# Designing a minibinder against a DUF1672 family protein

The target was a DUF1672 family protein from *Metabacillus lacus*, or possibly one domain of it.

Target sequence: MVHNAVGAKHGIMVFVESPNEPRFHTFAMMPVDAKEGKIFPEDIWTVEMEVEQALFGGLLAMIMEEEFAALDEYFEEFTNNHPVVGLRKEAINNVKKTGYTTPYYFLQPSLLQEELILINSLYLQNADITKEELRNHFDKLAYEEDKLSFVINLYMKEPDVEPDEEIIQLLVDDIINLEEFPRGKYTFFLHDHDISKLSGMGSKENSLREGQLEHIIKD

Starting binder sequence: MNRLKAFIDMNGDYFLQVGGWAIKYDKEEGVEEFNAKRKELLVAAGLITEEEAEELEDDFEEDDELIDDYEITEDQEIFLKSLLLQ

Backbone model:
Amino acid sequence: MVHNAVGAKHGIMVFVESPNEPRFHTFAMMPVDAKEGKIFPEDIWTVEMEVEQALFGGLLAMIMEEEFAALDEYFEEFTNNHPVVGLRKEAINNVKKTGYTTPYYFLQPSLLQEELILINSLYLQNADITKEELRNHFDKLAYEEDKLSFVINLYMKEPDVEPDEEIIQLLVDDIINLEEFPRGKYTFFLHDHDISKLSGMGSKENSLREGQLEHIIKD
Amino acid sequence: MNRLKAFIDMNGDYFLQVGGWAIKYDKEEGVEEFNAKRKELLVAAGLITEEEAEELEDDFEEDDELIDDYEITEDQEIFLKSLLLQ
């Protein structure tokens, strides 16, 4: 029986329970040369393919640094100019995560297993590979079929205020029309103020959602 | 890899997992929150109804136990991850 992995402070551990033999394939590819820690989030843990997705998330953060900086700057200004906020750091820190997450958005890659392994292997086999070189391979694989998703979550700043349709439409228009933001699939949620651990269903039925029923693709 | 899981680890702590994301609930102090969030995610994914959630087993006696393991779509995973952060 396979049980899921537990995050470690400097690496990734996989818990595998087998009656006869260890069947750990994914962890054996953990890079030695990437021990600078700046590519991988601390306390990452995973199950099968979760190690590969955690590594990939770190690689994306490295190669897309400029695009993420542009998004971060945009959301800081947007939340200054409109009555909306992102998540608090406490809420983000309660979840052990793979990939790239900010108070305003998180990244969801949807590459095929073989594609994800291919990109990771380029880095693992040559830790001296440049960001530009790795980005070039990534672009060939990722952007042909909308395999990179950005998920935006914003919340109304004031209690007892319904999510504002004009605000989410402005957000969608900005993200789609401004060239500085990354290509990919975008999903947008605008929630009311209430964040409740015990009643989340009722309070989220009024959330505005763009990009779920009809996918929104930025070319 | 698009999965919604709930399980108890070897130490008896409860976990909810959506894809590569997970949250840990303390075996002594976190059980109520674990049960509430677990039901929220299952209903939000359309895997159970609110009525079925009220009847869902929430008293587990063994360490190292798989409680839920559902395949979900990418759009469901995106939504559930958003809820996990809340």

All structures and changes in binding described here were computed, not measured.

## L85->I

The L85->I variant was predicted to bind the target better, and it became the parent. In the binder's third helix, leucine had rested against target L87, V95 and F106. Isoleucine kept L87 and V95, gave up F106 and reached I92 and K97. The two side chains are equally large and similarly nonpolar, so the gain probably came from shape, with isoleucine's earlier branch suiting this hydrophobic patch.

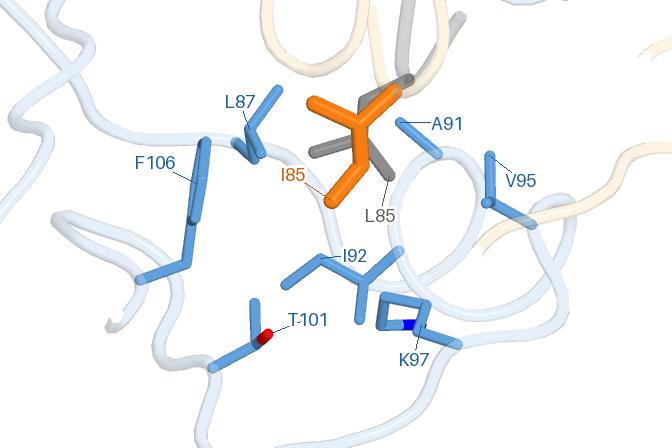
Binder L85->I near target L87, I92, V95, K97 and F106, with the old side chain gray, the new one orange and target residues blue. Here and below, any dashes link polar atoms that lie close in one sampled model; a bond that most other predictions lack is treated as absent in the text.

## E33->Y + L84->P

The bottom line on E33->Y + L84->P was much poorer predicted binding, so the parent stayed. Binder position 33, in the first helix, held no steady target contact with either side chain. In the third helix, L84 had lain against target V95, whereas proline met I195 in a shifted pose. Binder I85 also lost target L87 and I92. Proline cannot donate the backbone hydrogen bond a helix relies on, making it the likelier cause, although neither change was tested alone.

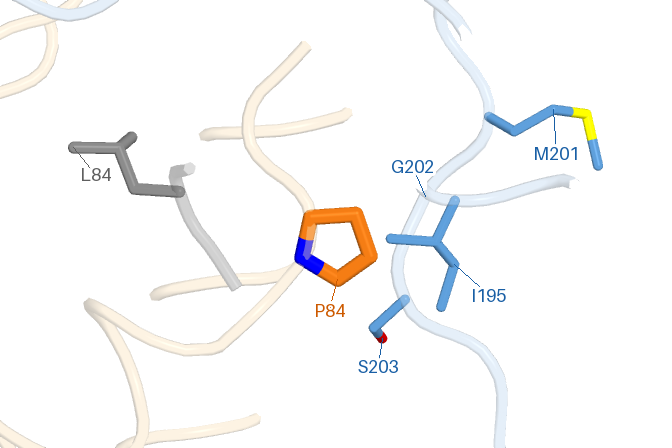
Binder L84->P, with the parent superimposed on the variant's pose, beside target I195, M201, G202 and S203.

## V43->Y

The predicted effect of V43->Y on binding was favorable, and the change was kept. Valine, in the binder's first helix, had made no lasting contact with the target. The longer tyrosine lay against the target loop at M201 and G202 and hydrogen-bonded to E205. An unfavorable approach between binder E50 and target E205, both negative, also disappeared. The added surface and the reduced repulsion may both have helped.

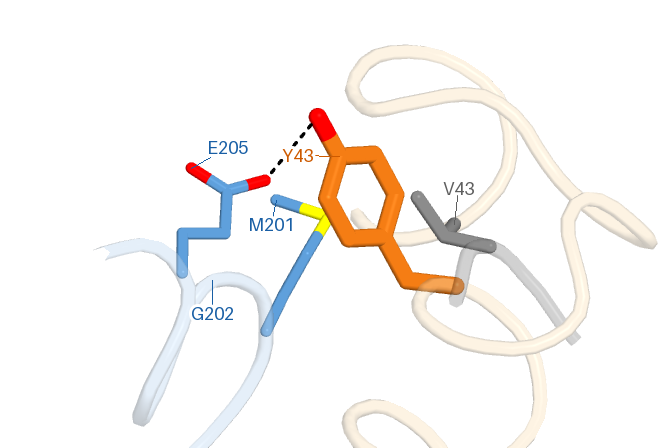
Binder V43->Y beside target M201, G202 and E205.

## I85->V

I85->V was expected to weaken binding, and isoleucine was retained. Valine still touched target L87 and V95 but fell short of I92 and K97. It branches as isoleucine does but is one carbon smaller. Together with the leucine result, this suggested that the site rewarded reach as well as branching.

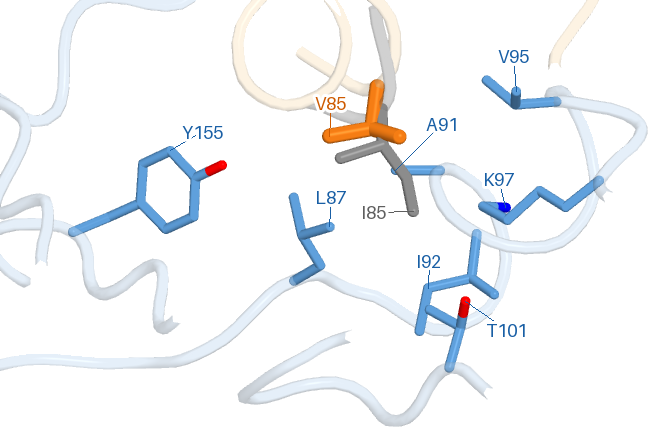
Binder I85->V among target L87, I92, V95 and K97.

## G20->K

The G20->K variant was predicted to bind far worse and was discarded. The backbone of this binder loop glycine had hydrogen-bonded to target E50. With lysine, the binder could not be placed reliably on the target. A positive charge near a glutamate might look attractive, but the loop may have needed glycine's small size or its unusual backbone angles.

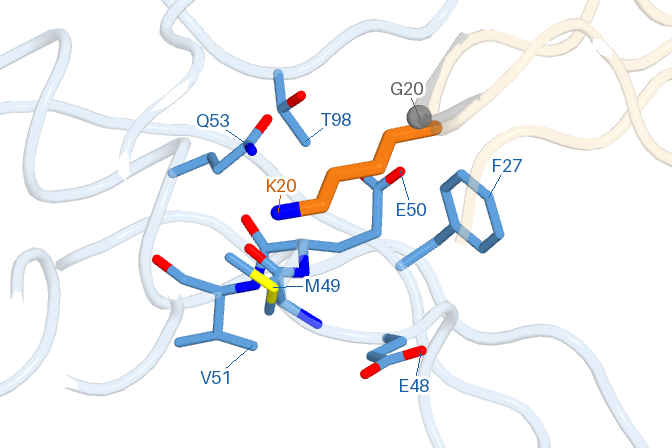
Binder G20->K, with the variant superimposed on the parent's pose, near target F27, E50 and T98.

## I78->M + S82->H

For I78->M + S82->H, the result was much poorer predicted binding, and the parent stood. Both positions faced the target's strands from the binder's third helix. I78 had nestled among target Q108, V151, T187 and F189, while S82 had hydrogen-bonded to N153 and touched F189. The variant had no dependable docked structure. A longer methionine and a bulky histidine could have crowded this close fit, but their effects could not be separated.

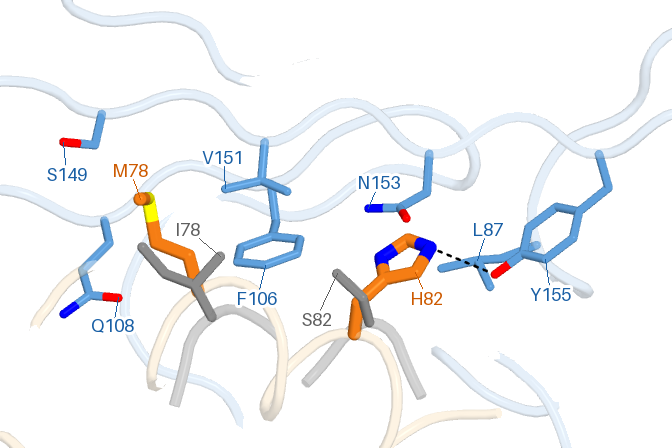
Binder I78->M + S82->H beside target F106, Q108, V151 and N153.

## F15->H + E77->D

The computed effect of F15->H + E77->D on binding was unfavorable, so neither was kept. F15, in the binder's second strand, had leaned on target V6, whereas the more polar histidine only grazed M13. In the third helix, aspartate preserved E77's hydrogen bond to target Q108, but binder S82 lost its bond to target N153. Either the lost nonpolar contact or the shorter acid, which also favors helices less, could have been responsible.

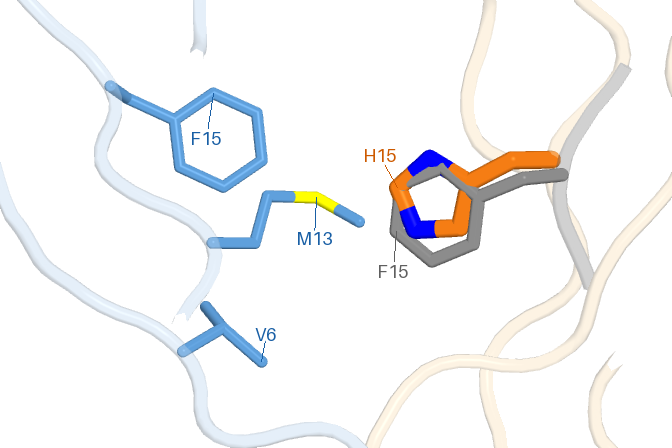
Binder F15->H near target V6, M13 and F15.

## E40->N + F79->L

E40->N + F79->L was expected to improve binding, and this variant became the parent. In the binder's first helix, E40 had touched target G200 and S203 and hydrogen-bonded to S203; asparagine kept only G200. In the third helix, leucine retained F79's contact with target F189 but not with R209. Nearby, binder D75 gained packing against target H215, and binder E77 against target Q108. The smaller side chains may have let the helix settle more closely, though neither change could be credited alone.

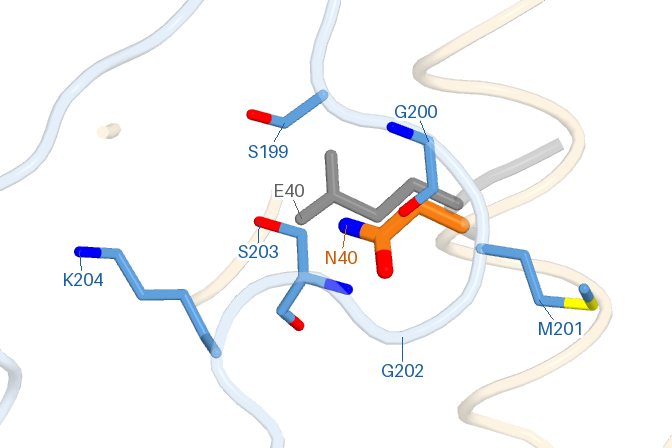
Binder E40->N beside the target loop from S199 to K204.

## K5->R + E65->S

The K5->R + E65->S variant was predicted to bind about as well as the parent, which remained in place. Binder position 5, in the first strand, had no stable target contact before or after. In a binder loop, serine 65 just brushed target H10, where glutamate had made no steady contact. Both sites seemed too peripheral to matter much.

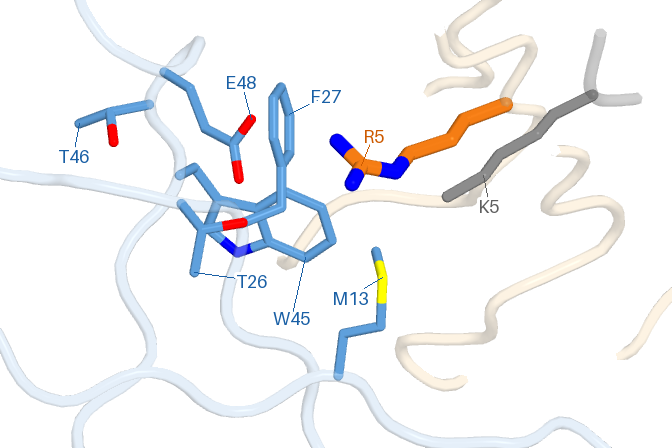
Binder K5->R with target M13, F27, W45 and E48.

## N40->W

On balance, N40->W left predicted binding essentially unaffected and was not adopted. Binder N40 had touched target G200. Tryptophan instead lay against S203 and K204 and hydrogen-bonded to the S203 backbone, while binder Y43 lost target G202. This site apparently had room for a large ring, but the ring seemed to exchange contacts without a net benefit.

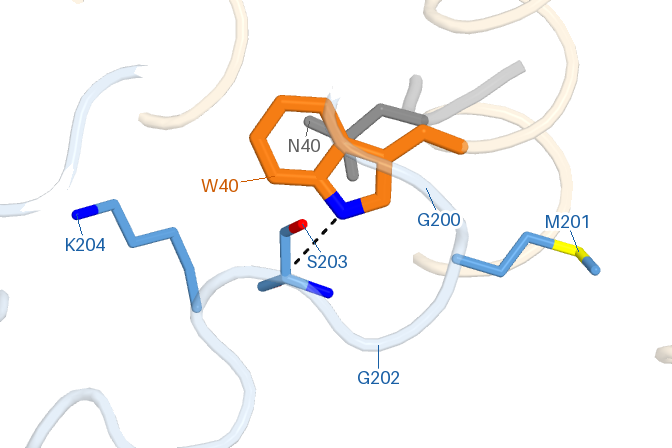
Binder N40->W beside target G200, G202, S203 and K204.

## A22->P + E33->D

The predicted effect of A22->P + E33->D on binding was unfavorable, and both were dropped. A22, in the binder's third strand, had formed a backbone-to-backbone hydrogen bond with target K96. Proline, which lacks an amide hydrogen, lost that bond and touched target F27 instead. In the first helix, E33 had rested on target K197, but the shorter aspartate only skimmed K197 and L198. Binder I85 also lost target K97. The broken backbone pairing was a plausible cause, though it was not isolated.

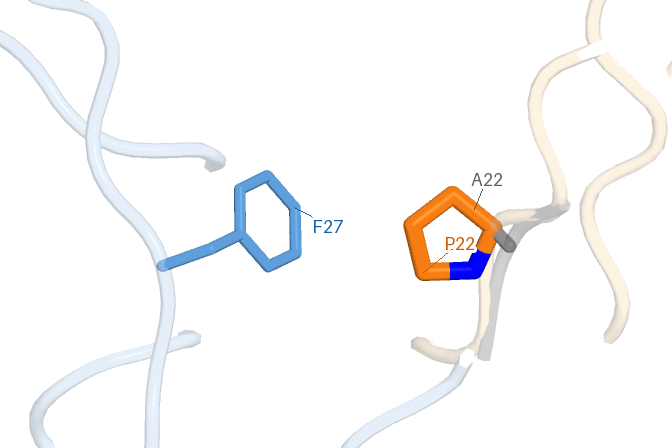
Binder A22->P, with the parent superimposed on the variant's pose, near target F27.

## E62->Q

E62->Q was expected to leave binding much as it was, and the parent was retained. Neither side chain at this binder loop position engaged the target steadily, which probably explains why removing the charge mattered so little.

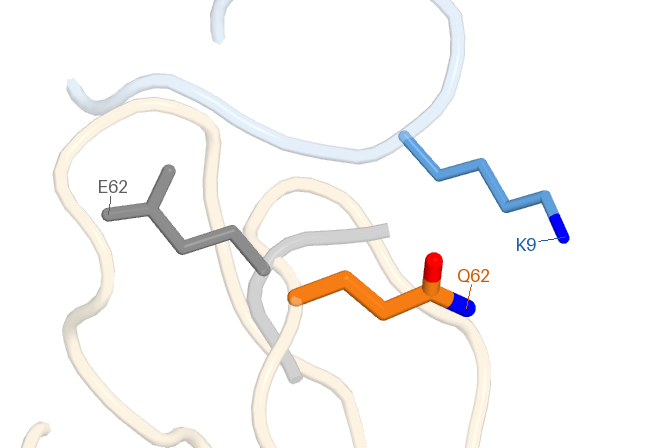
Binder E62->Q and target K9.

## I78->Y

The I78->Y variant was predicted to bind far worse and was set aside. Isoleucine had fitted among target Q108, V151, T187 and F189, but tyrosine yielded no trustworthy binding arrangement. Its long, rigid ring probably could not fit between the binder's helix and the target's strands. This time a change at position 78 was sufficient by itself, consistent with a snug site.

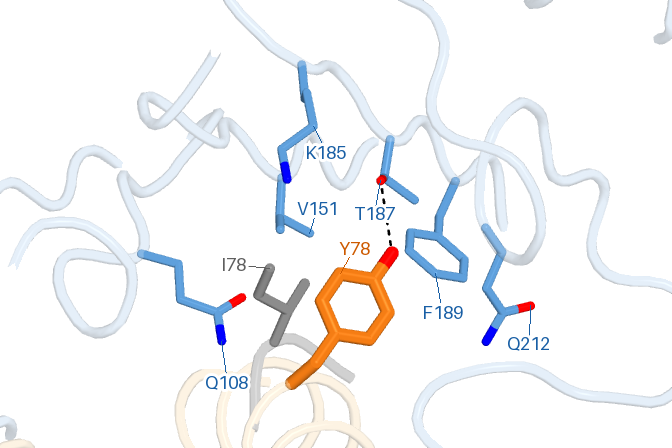
Binder I78->Y among target Q108, V151, T187 and F189.

## D64->A + L83->N

The upshot of D64->A + L83->N was much poorer predicted binding, so the parent stayed. D64, in a binder loop, had only brushed target K9, and alanine made no steady contact. In the third helix, L83 had lain against target K204, whereas asparagine touched and hydrogen-bonded to S203. Contacts along that target loop rearranged: L198, G200 and M201 lost binder partners while G202 gained some. Replacing a helix-favoring nonpolar residue with a polar one may have unsettled the fit, but losing the charge at 64 could also have contributed.

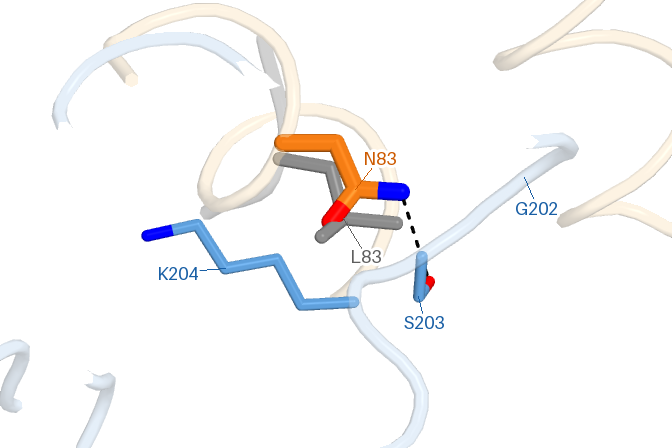
Binder L83->N beside target G202, S203 and K204.

## F7->L

The computed effect of F7->L on binding was negligible, and phenylalanine was kept. In the binder's first strand, F7 had only grazed target M13, and leucine touched A8 and M13 just as lightly. The aromatic ring evidently offered the interface little.

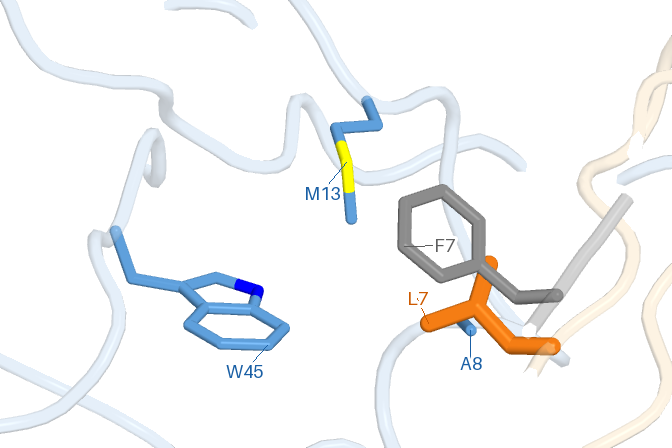
Binder F7->L near target A8, M13 and W45.

## E74->M

E74->M was expected to leave binding about the same and was not carried forward. In the binder's third helix, glutamate had hydrogen-bonded to target S110, while methionine packed against Q108 and S110. The new packing may have roughly compensated for the lost bond.

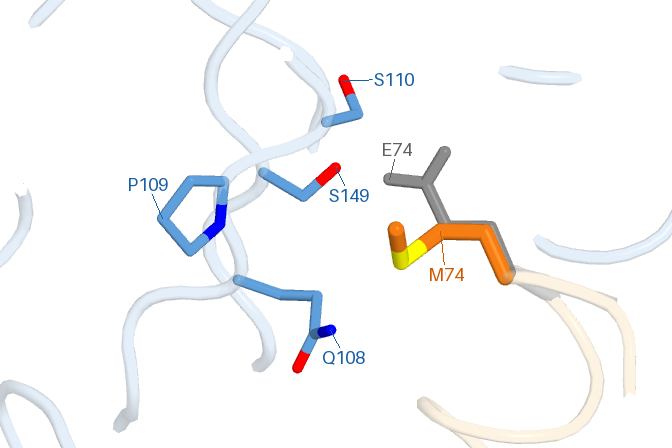
Binder E74->M beside target Q108, P109 and S110.

## The final design

The best design carried E40->N + V43->Y + F79->L + L85->I. It was predicted to bind far better than the starting design, and its interface was modelled with confidence.

Final binder sequence: MNRLKAFIDMNGDYFLQVGGWAIKYDKEEGVEEFNAKRKNLLYAAGLITEEEAEELEDDFEEDDELIDDYEITEDQEILLKSLLIQ

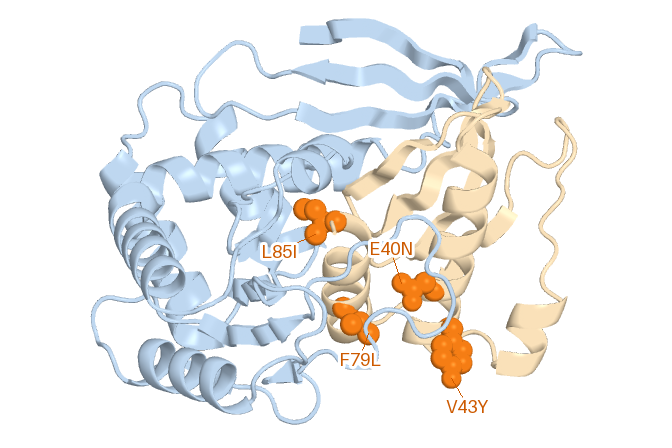
The final complex, with the target pale blue, the binder pale orange and side chains that differ from the start shown as orange spheres.

## What this target wants from a binder

The predictions favored a closely fitted third helix in the binder. Its compact, branched I78 sat among target Q108, V151, T187 and F189, flanked by nonpolar L79 and small S82, which bonded to target N153. At binder position 85, isoleucine suited the patch around target L87 and V95 better than leucine or valine. Polar side chains completed this face, with binder D75 forming a salt bridge to target K185, and binder E77 and K81 bonding to target Q108.

Target loops supplied the other main footholds. Binder W21 lay against target V95 and K97, and the backbone of binder A22 paired with target K96. The predictions also favored tyrosine at binder position 43, long enough to reach target M201 and G202. Binder positions 5, 7, 62, 65 and 74 tolerated the changes tried, as did 40 when asparagine became tryptophan.

The clearest changes to avoid were tyrosine at binder position 78 and lysine in place of G20. On the less certain evidence of paired changes, the predictions also disfavored proline at 22 or 84, histidine at 15 or 82, methionine at 78 and a polar replacement for L83.